# Side-chain replacements in a nanobody against a SAV-6107-like HEPN protein

The target is a SAV-6107-like HEPN domain-containing protein from Pseudonocardia sp. 73-21.

Target sequence: MVMGTPLSATSQRRIRVLLVRQDLELLAADLLRAAEGGVAADRTHAYIRSRLLLVAAGASGEEWLQLRNVARRAGTVYRETSDVLHSNRAFGDVPEVLVTEWEEVVATLRAAVAEKLQPMSAEGIEQ

Starting nanobody, numbered sequentially along the chain: DVQLQASGGGSVQAGGSLRLSCVASQNVSSFDTLGWYRQVPGSQRERVALIIGDLLIYAGSVEGRFTISRDNAKNSIYLQMNNLKPEDSAVYYCRARRSSVYWGQGTQVTVSS

Here is the predicted structure of the unmutated complex.
Amino acid sequence: MVMGTPLSATSQRRIRVLLVRQDLELLAADLLRAAEGGVAADRTHAYIRSRLLLVAAGASGEEWLQLRNVARRAGTVYRETSDVLHSNRAFGDVPEVLVTEWEEVVATLRAAVAEKLQPMSAEGIEQ
Amino acid sequence: DVQLQASGGGSVQAGGSLRLSCVASQNVSSFDTLGWYRQVPGSQRERVALIIGDLLIYAGSVEGRFTISRDNAKNSIYLQMNNLKPEDSAVYYCRARRSSVYWGQGTQVTVSS
Repeated sequence: MVMGTPLSATSQRRIRVLLVRQDLELLAADLLRAAEGGVAADRTHAYIRSRLLLVAAGASGEEWLQLRNVARRAGTVYRETSDVLHSNRAFGDVPEVLVTEWEEVVATLRAAVAEKLQPMSAEGIEQ
Repeated sequence: DVQLQASGGGSVQAGGSLRLSCVASQNVSSFDTLGWYRQVPGSQRERVALIIGDLLIYAGSVEGRFTISRDNAKNSIYLQMNNLKPEDSAVYYCRARRSSVYWGQGTQVTVSS
């Protein structure tokens, strides 16, 4: 550990982009595990969007549409962050507002997944 | 550490309206999910309405009749209930979630036919 040299804004944004991607992969895995009874399936980029769409499974009407739209937006975020990570100049060029927007999409999806998978997280609800 | 105080329940004729309020002891913007649940004695609490980020999600049985909202300046969550039916009679609980789930103490809604 070296004290006294903080990460640059560019380095901090790079970490945030990596965390956005990690969160989406973990949410996709959680949704798949719940749907398939815990089978550790393929985690390739080709399947991330399809797995995130599982957040809408079992919902109907307006709830289904809203959850599907969040999942589709999150799939787009996954692709956009990949484009950023594969460019040598990407992290220096990524606007703060865009990283914040990506983080908000992840936060909304994470909350929706939590409500789907553990709606009564304190099972046997006690005051 | 987090306290939720629900109010606004009461008795009303079928077709009537009520507005429930829930005041939080911390900023409502700090929570990932805000919502209302209801419970009839002998049954599990059931979801009525949630706010998740910008999403407003309703149970099918109340869609079009109930509206959930929040007022961040007043640390409050509301449930506007219109066209009430006898099957809406229940104790209504506000709920807030972040790392843990927090519940209000409930407010009774009774709808007479």

All structures and binding effects here are computed; none is measured.

## Leu56 to Ile, Arg95 to Pro

Problem: The binder's Leu56, in CDR2, makes a backbone hydrogen bond with target Gln66. Arg95, in CDR3, forms a salt bridge with target Glu115 and hydrogen-bonds to the backbone of target Pro119. Can these replacements be regarded as beneficial?

Solution: No, they are predicted to be highly detrimental, with no reliable pose. Proline can supply neither of arginine's interactions, a likely cause. The starting nanobody remains the working design, the base for each mutant until one improves on it.

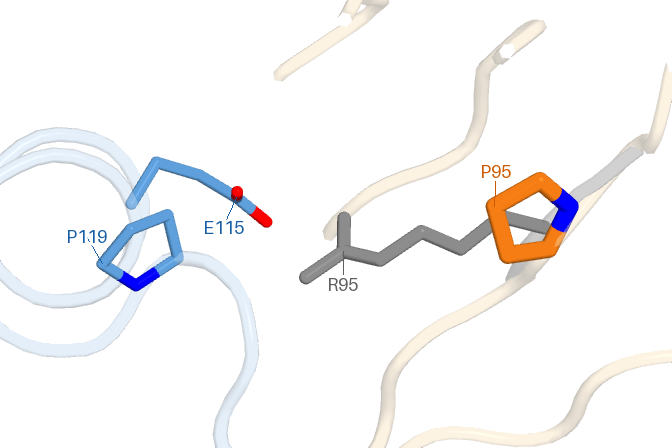
Arg95 to Pro overlaid near target Glu115 and Pro119, with the old side chain gray, the new one orange and target residues blue. The close-ups each come from a single predicted structure, whose polar contacts are dashed; some don't hold up in repeat predictions, and the text doesn't count them.

## Ile52 to Val, Gly53 to Asp

Problem: In CDR2, Ile52 rests against target Ala111 and Ala112, while Gly53 grazes target Thr108. Is this mutant predicted to be the better binder?

Solution: No, it is predicted far worse, and its placement is uncertain. Valine may underfill the alanine patch, or aspartate may crowd the helix.

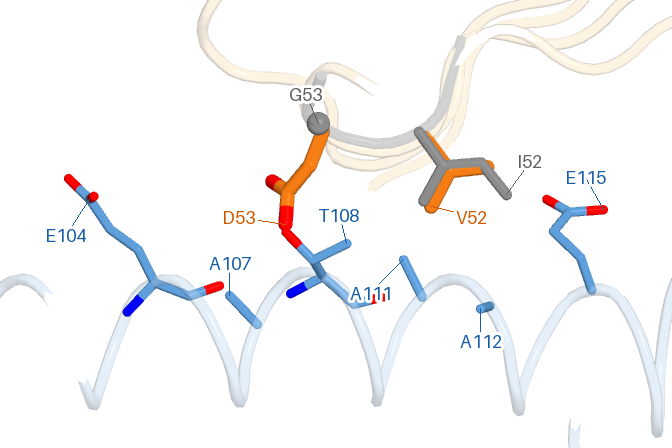
Ile52 to Val and Gly53 to Asp overlaid near target Thr108, Ala111 and Ala112.

## Leu56 to Phe, Arg97 to Tyr

Problem: Leu56 has its backbone bond with target Gln66. Arg97, in CDR3, pairs with target Glu115, leans on Ala114 and hydrogen-bonds to the backbones of Ala114 and Gln118. Would I regret ordering this mutant?

Solution: Probably; predicted binding gets much worse, and no convincing complex emerges. Losing the positive charge beside target Glu115 is a plausible reason.

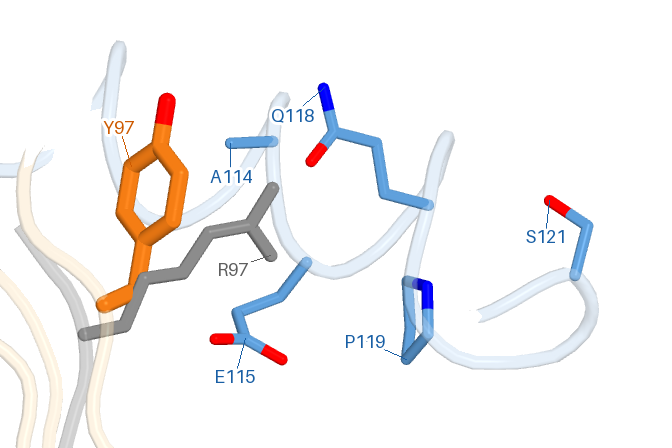
Arg97 to Tyr beside target Ala114, Glu115 and Gln118.

## Gly53 to Ile, Arg97 to Ser

Problem: Gly53 lies at the edge of target Thr108, and Arg97 engages target Ala114, Glu115 and Gln118. Is binding gained or reduced?

Solution: Greatly reduced, by prediction, without a dependable pose. Serine is short and uncharged, and isoleucine may not fit where glycine sits.

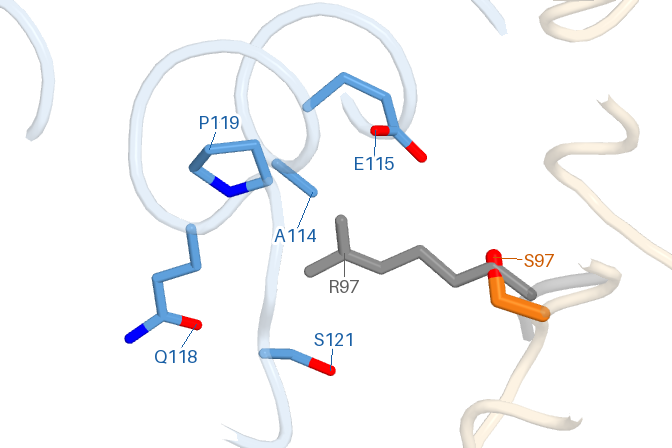
Arg97 to Ser overlaid near target Ala114, Glu115 and Gln118.

## Ile52 to Leu, Leu55 to Lys

Problem: Ile52 covers target Ala111 and Ala112. Leu55, also in CDR2, nestles against target Gln66, Val70 and Thr108. Can these replacements be considered helpful?

Solution: No, they are predicted to be very harmful, leaving the binder's position unresolved. Lysine would bring a charge into a largely nonpolar contact between two target helices.

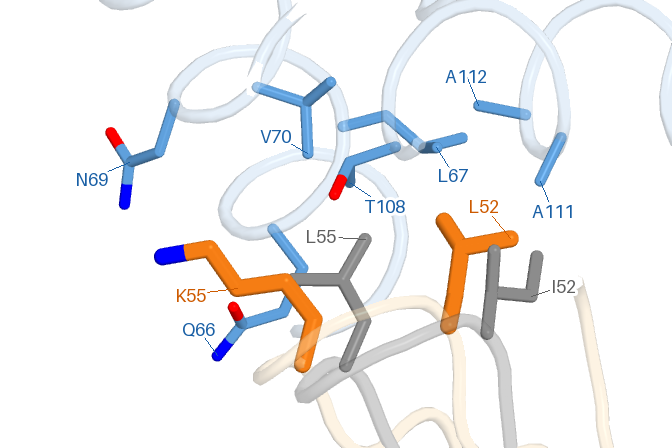
Ile52 to Leu and Leu55 to Lys near target Val70, Thr108 and Ala111.

## Ile52 to Leu, Leu56 to Ile

Problem: Ile52 contacts target Ala111 and Ala112, and Leu56 bonds through the backbone with target Gln66. Is this exchange of isomers predicted to bind better?

Solution: No, it is predicted worse. Leu52 keeps both alanine contacts, but Ile56 only brushes target Gln66. Branching close to the backbone may disturb that hydrogen bond, though either replacement could contribute.

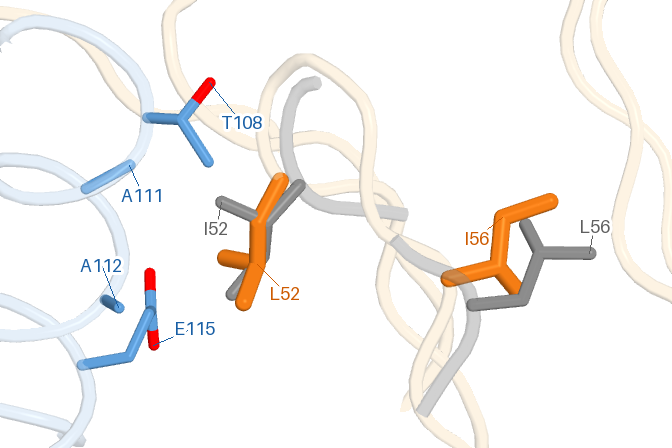
Ile52 to Leu and Leu56 to Ile, with target Thr108, Ala111, Ala112 and Glu115.

## Asp32 to Glu, Tyr58 to Thr

Problem: Asp32, in CDR1, skims target Ala111, and Tyr58, in CDR2, skims target Glu63. Is this a mutant I'd regret ordering?

Solution: Probably; modelled binding gets worse. Both new residues keep the same faint contacts, so the interface does not explain the decline.

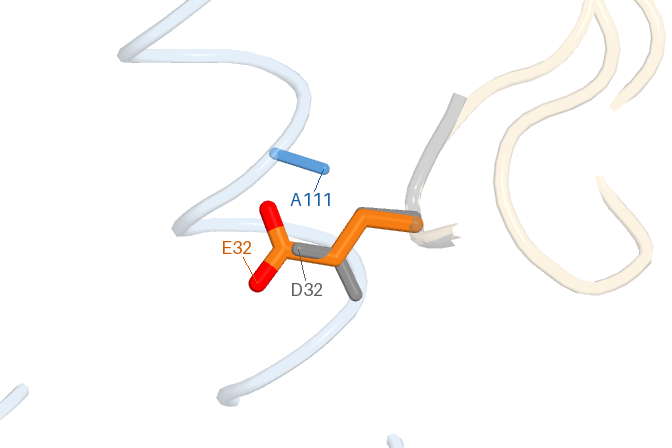
Asp32 to Glu beside target Ala111.

## Leu55 to Met, Arg97 to Tyr

Problem: Leu55 sits against target Gln66, Val70 and Thr108, while Arg97 bridges to target Glu115. Is binding gained or reduced?

Solution: Predicted binding is sharply reduced, with no trustworthy pose. Methionine preserves nonpolar character, so suspicion falls on Tyr97, shared with an earlier unsuccessful mutant.

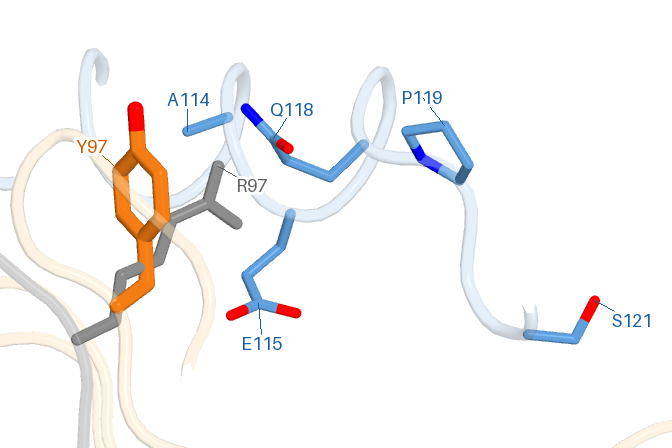
Arg97 to Tyr near target Glu115, Gln118 and Pro119.

## Ile52 to Tyr, Leu55 to Asn

Problem: These aliphatic binder residues together cover target Gln66, Val70, Thr108, Ala111 and Ala112. Can their replacement be regarded as beneficial?

Solution: No, it is predicted to be strongly detrimental, and no clear docking results. Tyrosine may be too bulky for the alanine patch, and asparagine too polar for target Val70.

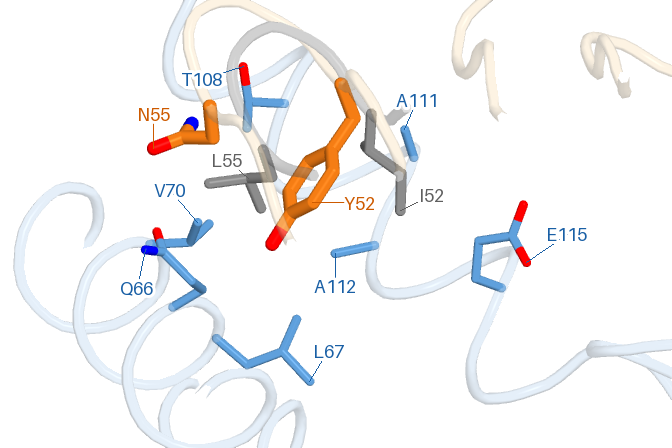
Ile52 to Tyr and Leu55 to Asn near target Val70, Ala111 and Ala112.

## Ile57 to Leu, Ser99 to Gly

Problem: Ile57, in CDR2, lies against target Glu63. Ser99, in CDR3, has no lasting target contact. Is this mutant predicted to be the better binder?

Solution: Yes, predicted better, and it becomes the working design. Leu57 reaches target Gln66 and Leu67 as well as Glu63, although the binder's Leu56 loses its backbone bond. Leucine's shape may suit this helix better. Gly99 makes no steady contact but could help indirectly.

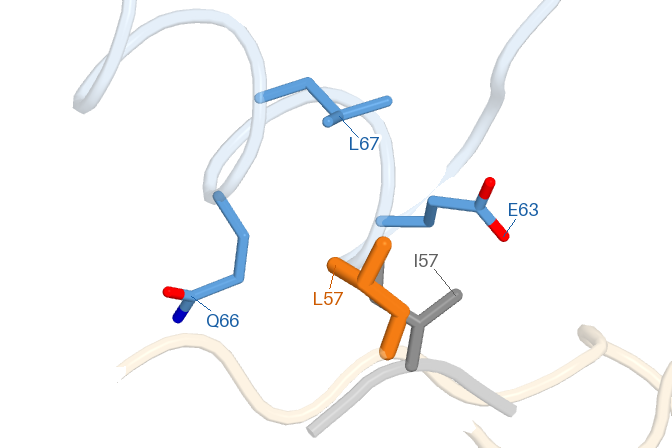
Ile57 to Leu beside target Glu63, Gln66 and Leu67.

## Leu55 to Ala, Arg95 to Glu

Problem: Leu55 contacts target Gln66, Val70 and Thr108, and Arg95 holds target Glu115 and Pro119. Would I regret ordering this pair?

Solution: Probably; predicted binding is far worse, so the working design stands. The binder adopts a different pose, with Ala55 grazing target Thr5, Leu7 and Ile15, and Glu95 lacking a steady partner. Lost packing and repulsion from target Glu115 likely disfavor the original site.

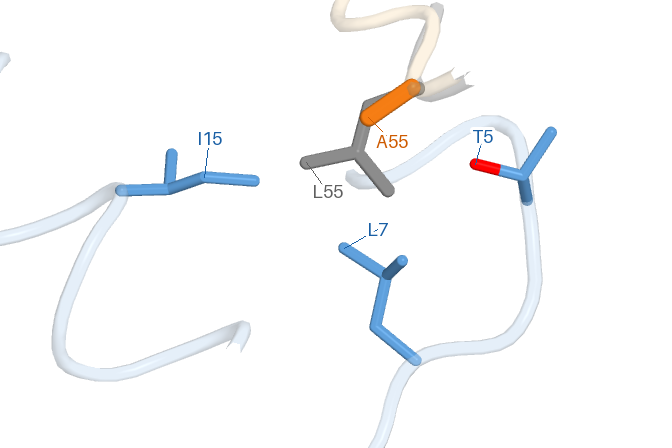
Leu55 to Ala near target Thr5, Leu7 and Ile15, with the old binder overlaid on the mutant's pose.

## Leu56 to Phe, Val101 to Ile

Problem: Leu56 now only brushes target Gln66, and Val101, in CDR3, only brushes target Pro119. Is binding gained or reduced?

Solution: Gained, by prediction, and both replacements join the working design. Phe56 regains the backbone bond with target Gln66, and Ile101 presses against target Met120 and Ser121, while binder Glu63 loses contact with target Glu62. Either gain could be responsible. Phe56's presence here suggests that Tyr97 caused their earlier joint loss.

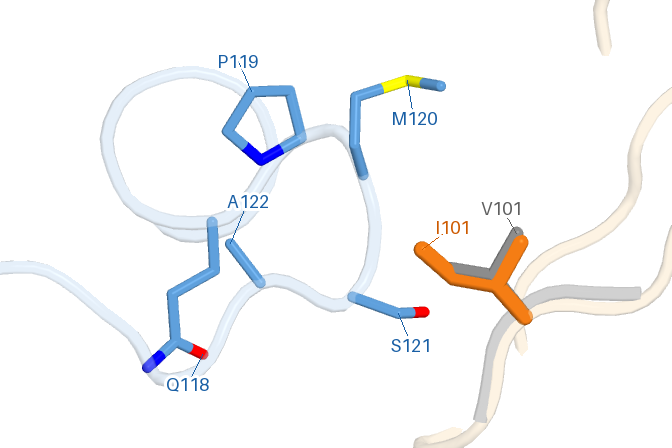
Val101 to Ile beside target Pro119, Met120 and Ser121.

## Leu55 to Ser, Leu57 to Asp

Problem: Leu55 meets target Gln66, Val70 and Thr108, and Leu57 rests on target Glu63 and Gln66. Can these replacements be considered beneficial?

Solution: No, they are predicted to be severely detrimental, with no credible pose. Both remove nonpolar surface, and aspartate may also be repelled by target Glu63.

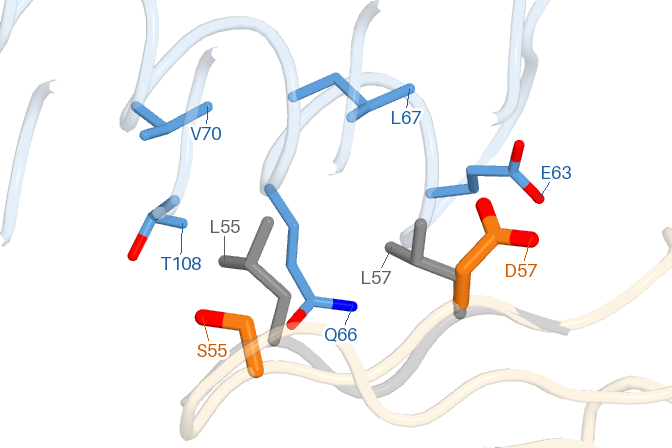
Leu55 to Ser and Leu57 to Asp overlaid near target Glu63, Gln66 and Val70.

## Thr33 to Met, Arg97 to Val

Problem: Thr33, in CDR1, touches and hydrogen-bonds to target Glu115, which also pairs with the binder's Arg97. Is this mutant predicted to bind better?

Solution: No, it is predicted far worse and cannot be placed reliably. The target glutamate would lose two polar partners at once.

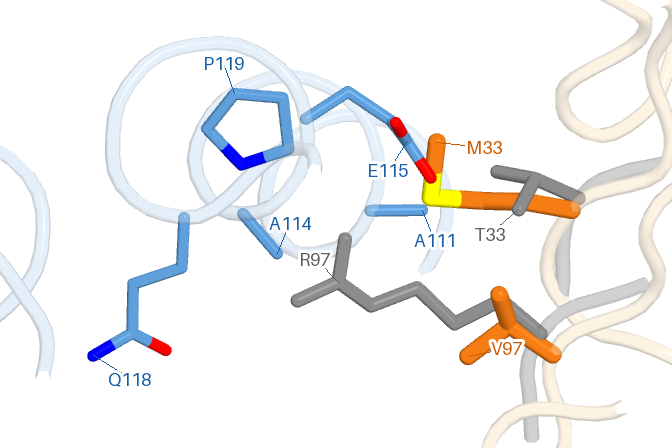
Thr33 to Met and Arg97 to Val overlaid near target Ala114, Glu115 and Gln118.

## Asp32 to Ala, Asp54 to Ser

Problem: Asp32 grazes target Ala111, and Asp54, in CDR2, grazes target Gln66. Is this something I'd regret ordering?

Solution: No, it improves predicted binding and becomes the working design. Contacts stay marginal and do not explain the gain. Removing two negative charges may ease the approach to a glutamate-rich site.

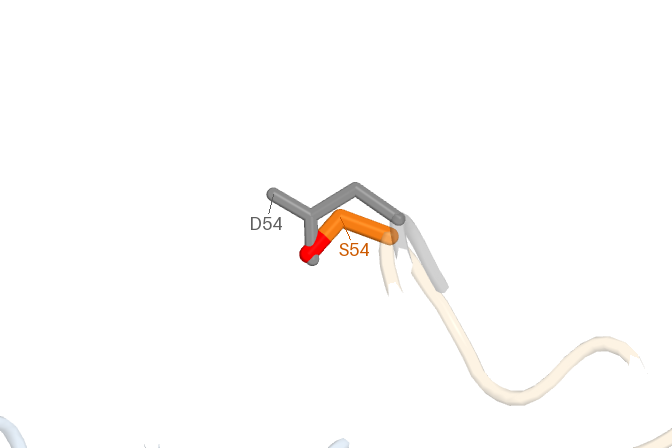
Asp54 to Ser, with no target residue close enough to be drawn.

## Tyr58 to Phe, Arg95 to Met

Problem: Tyr58 lightly touches target Glu63, while Arg95 bonds to target Glu115 and the Pro119 backbone. Is binding gained or reduced?

Solution: Predicted binding is heavily reduced, and the pose is undetermined. Methionine has length but no charge or hydrogen-bond donors, probably a greater loss than tyrosine's hydroxyl.

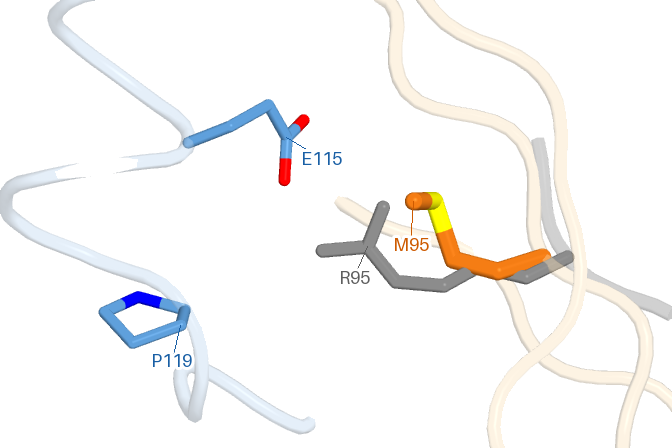
Arg95 to Met beside target Glu115 and Pro119.

## Phe56 to Ile, Arg97 to Lys

Problem: Phe56 has the backbone bond with target Gln66, and Arg97 engages target Ala114, Glu115 and Gln118. Can these replacements be regarded as helpful?

Solution: No, they are predicted to be highly detrimental. Ile56 and Lys97 merely skim those partners. Binder Ile101 and Trp103 lose target Met120, though Trp103 picks up target Gly124. Charge alone may not replace arginine's branched hydrogen-bonding group, but Ile56 could share the blame.

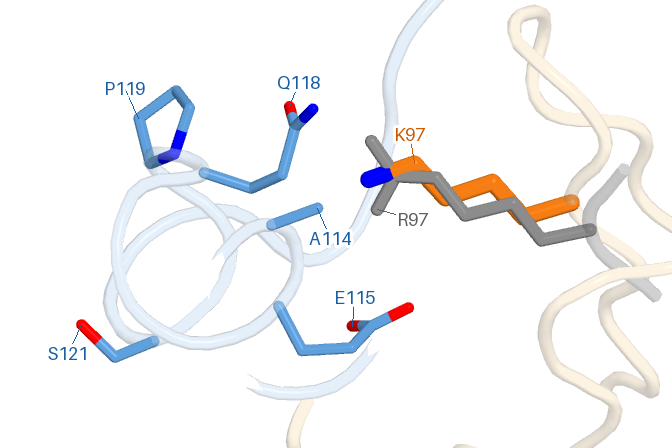
Arg97 to Lys near target Ala114, Glu115 and Gln118.

## Arg97 to Trp, Ile101 to Leu

Problem: Arg97 pairs with target Glu115 and bonds to the Gln118 backbone, while Ile101 lies on target Met120. Is this mutant predicted to be the better binder?

Solution: No, it is predicted far worse, with no settled pose, and is not kept. Tryptophan's inability to form the salt bridge probably matters more than the change of isomer.

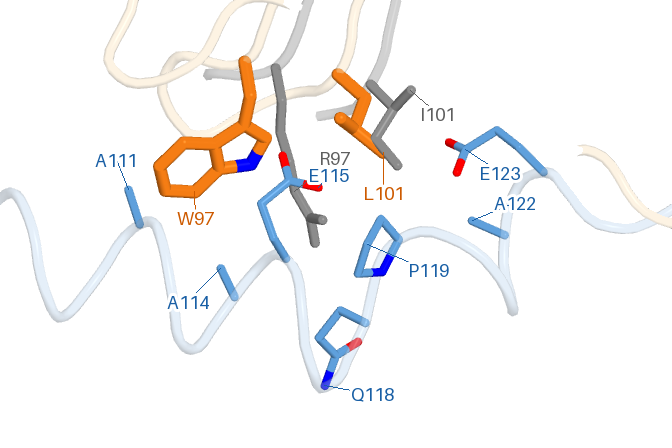
Arg97 to Trp and Ile101 to Leu near target Glu115, Gln118 and Pro119.

## What this target wants from a binder

The best design carries Ala32, Ser54, Phe56, Leu57, Gly99 and Ile101. It is predicted to bind far better than the start, with a confidently modelled interface.

Final sequence: DVQLQASGGGSVQAGGSLRLSCVASQNVSSFATLGWYRQVPGSQRERVALIIGSLFLYAGSVEGRFTISRDNAKNSIYLQMNNLKPEDSAVYYCRARRGSIYWGQGTQVTVSS

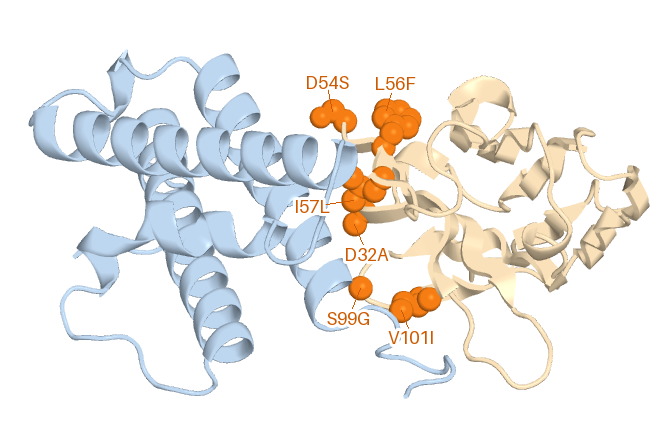
The final complex, with the target pale blue, the binder pale orange and side chains that differ from the start as orange spheres.

The predictions favor surrounding target Glu115 with binder Arg95, Arg97 and Thr33, with Leu50 resting alongside. The arginines also bond to the target backbone at Pro119 and Gln118. Every mutant replacing either arginine fares far worse, even with lysine at 97.

Along the target helices, they favor aliphatic side chains: Ile52 on the alanine pair, Leu55 at Val70 and Thr108, and Leu57 at Glu63 and Gln66. Binder Phe56 keeps a backbone bond with target Gln66, and framework Arg47 pairs with target Glu63. In the target's loop, Met120 is covered by binder Tyr37, Ile101 and Trp103. Small neutral residues appear preferable to aspartates at binder positions 32 and 54.

The predictions argue against small or polar residues at binder position 55, anything larger than glycine at 53, isoleucine at 56 and added negative charge near the target's glutamates. Because replacements come in pairs, each single-position preference remains an inference.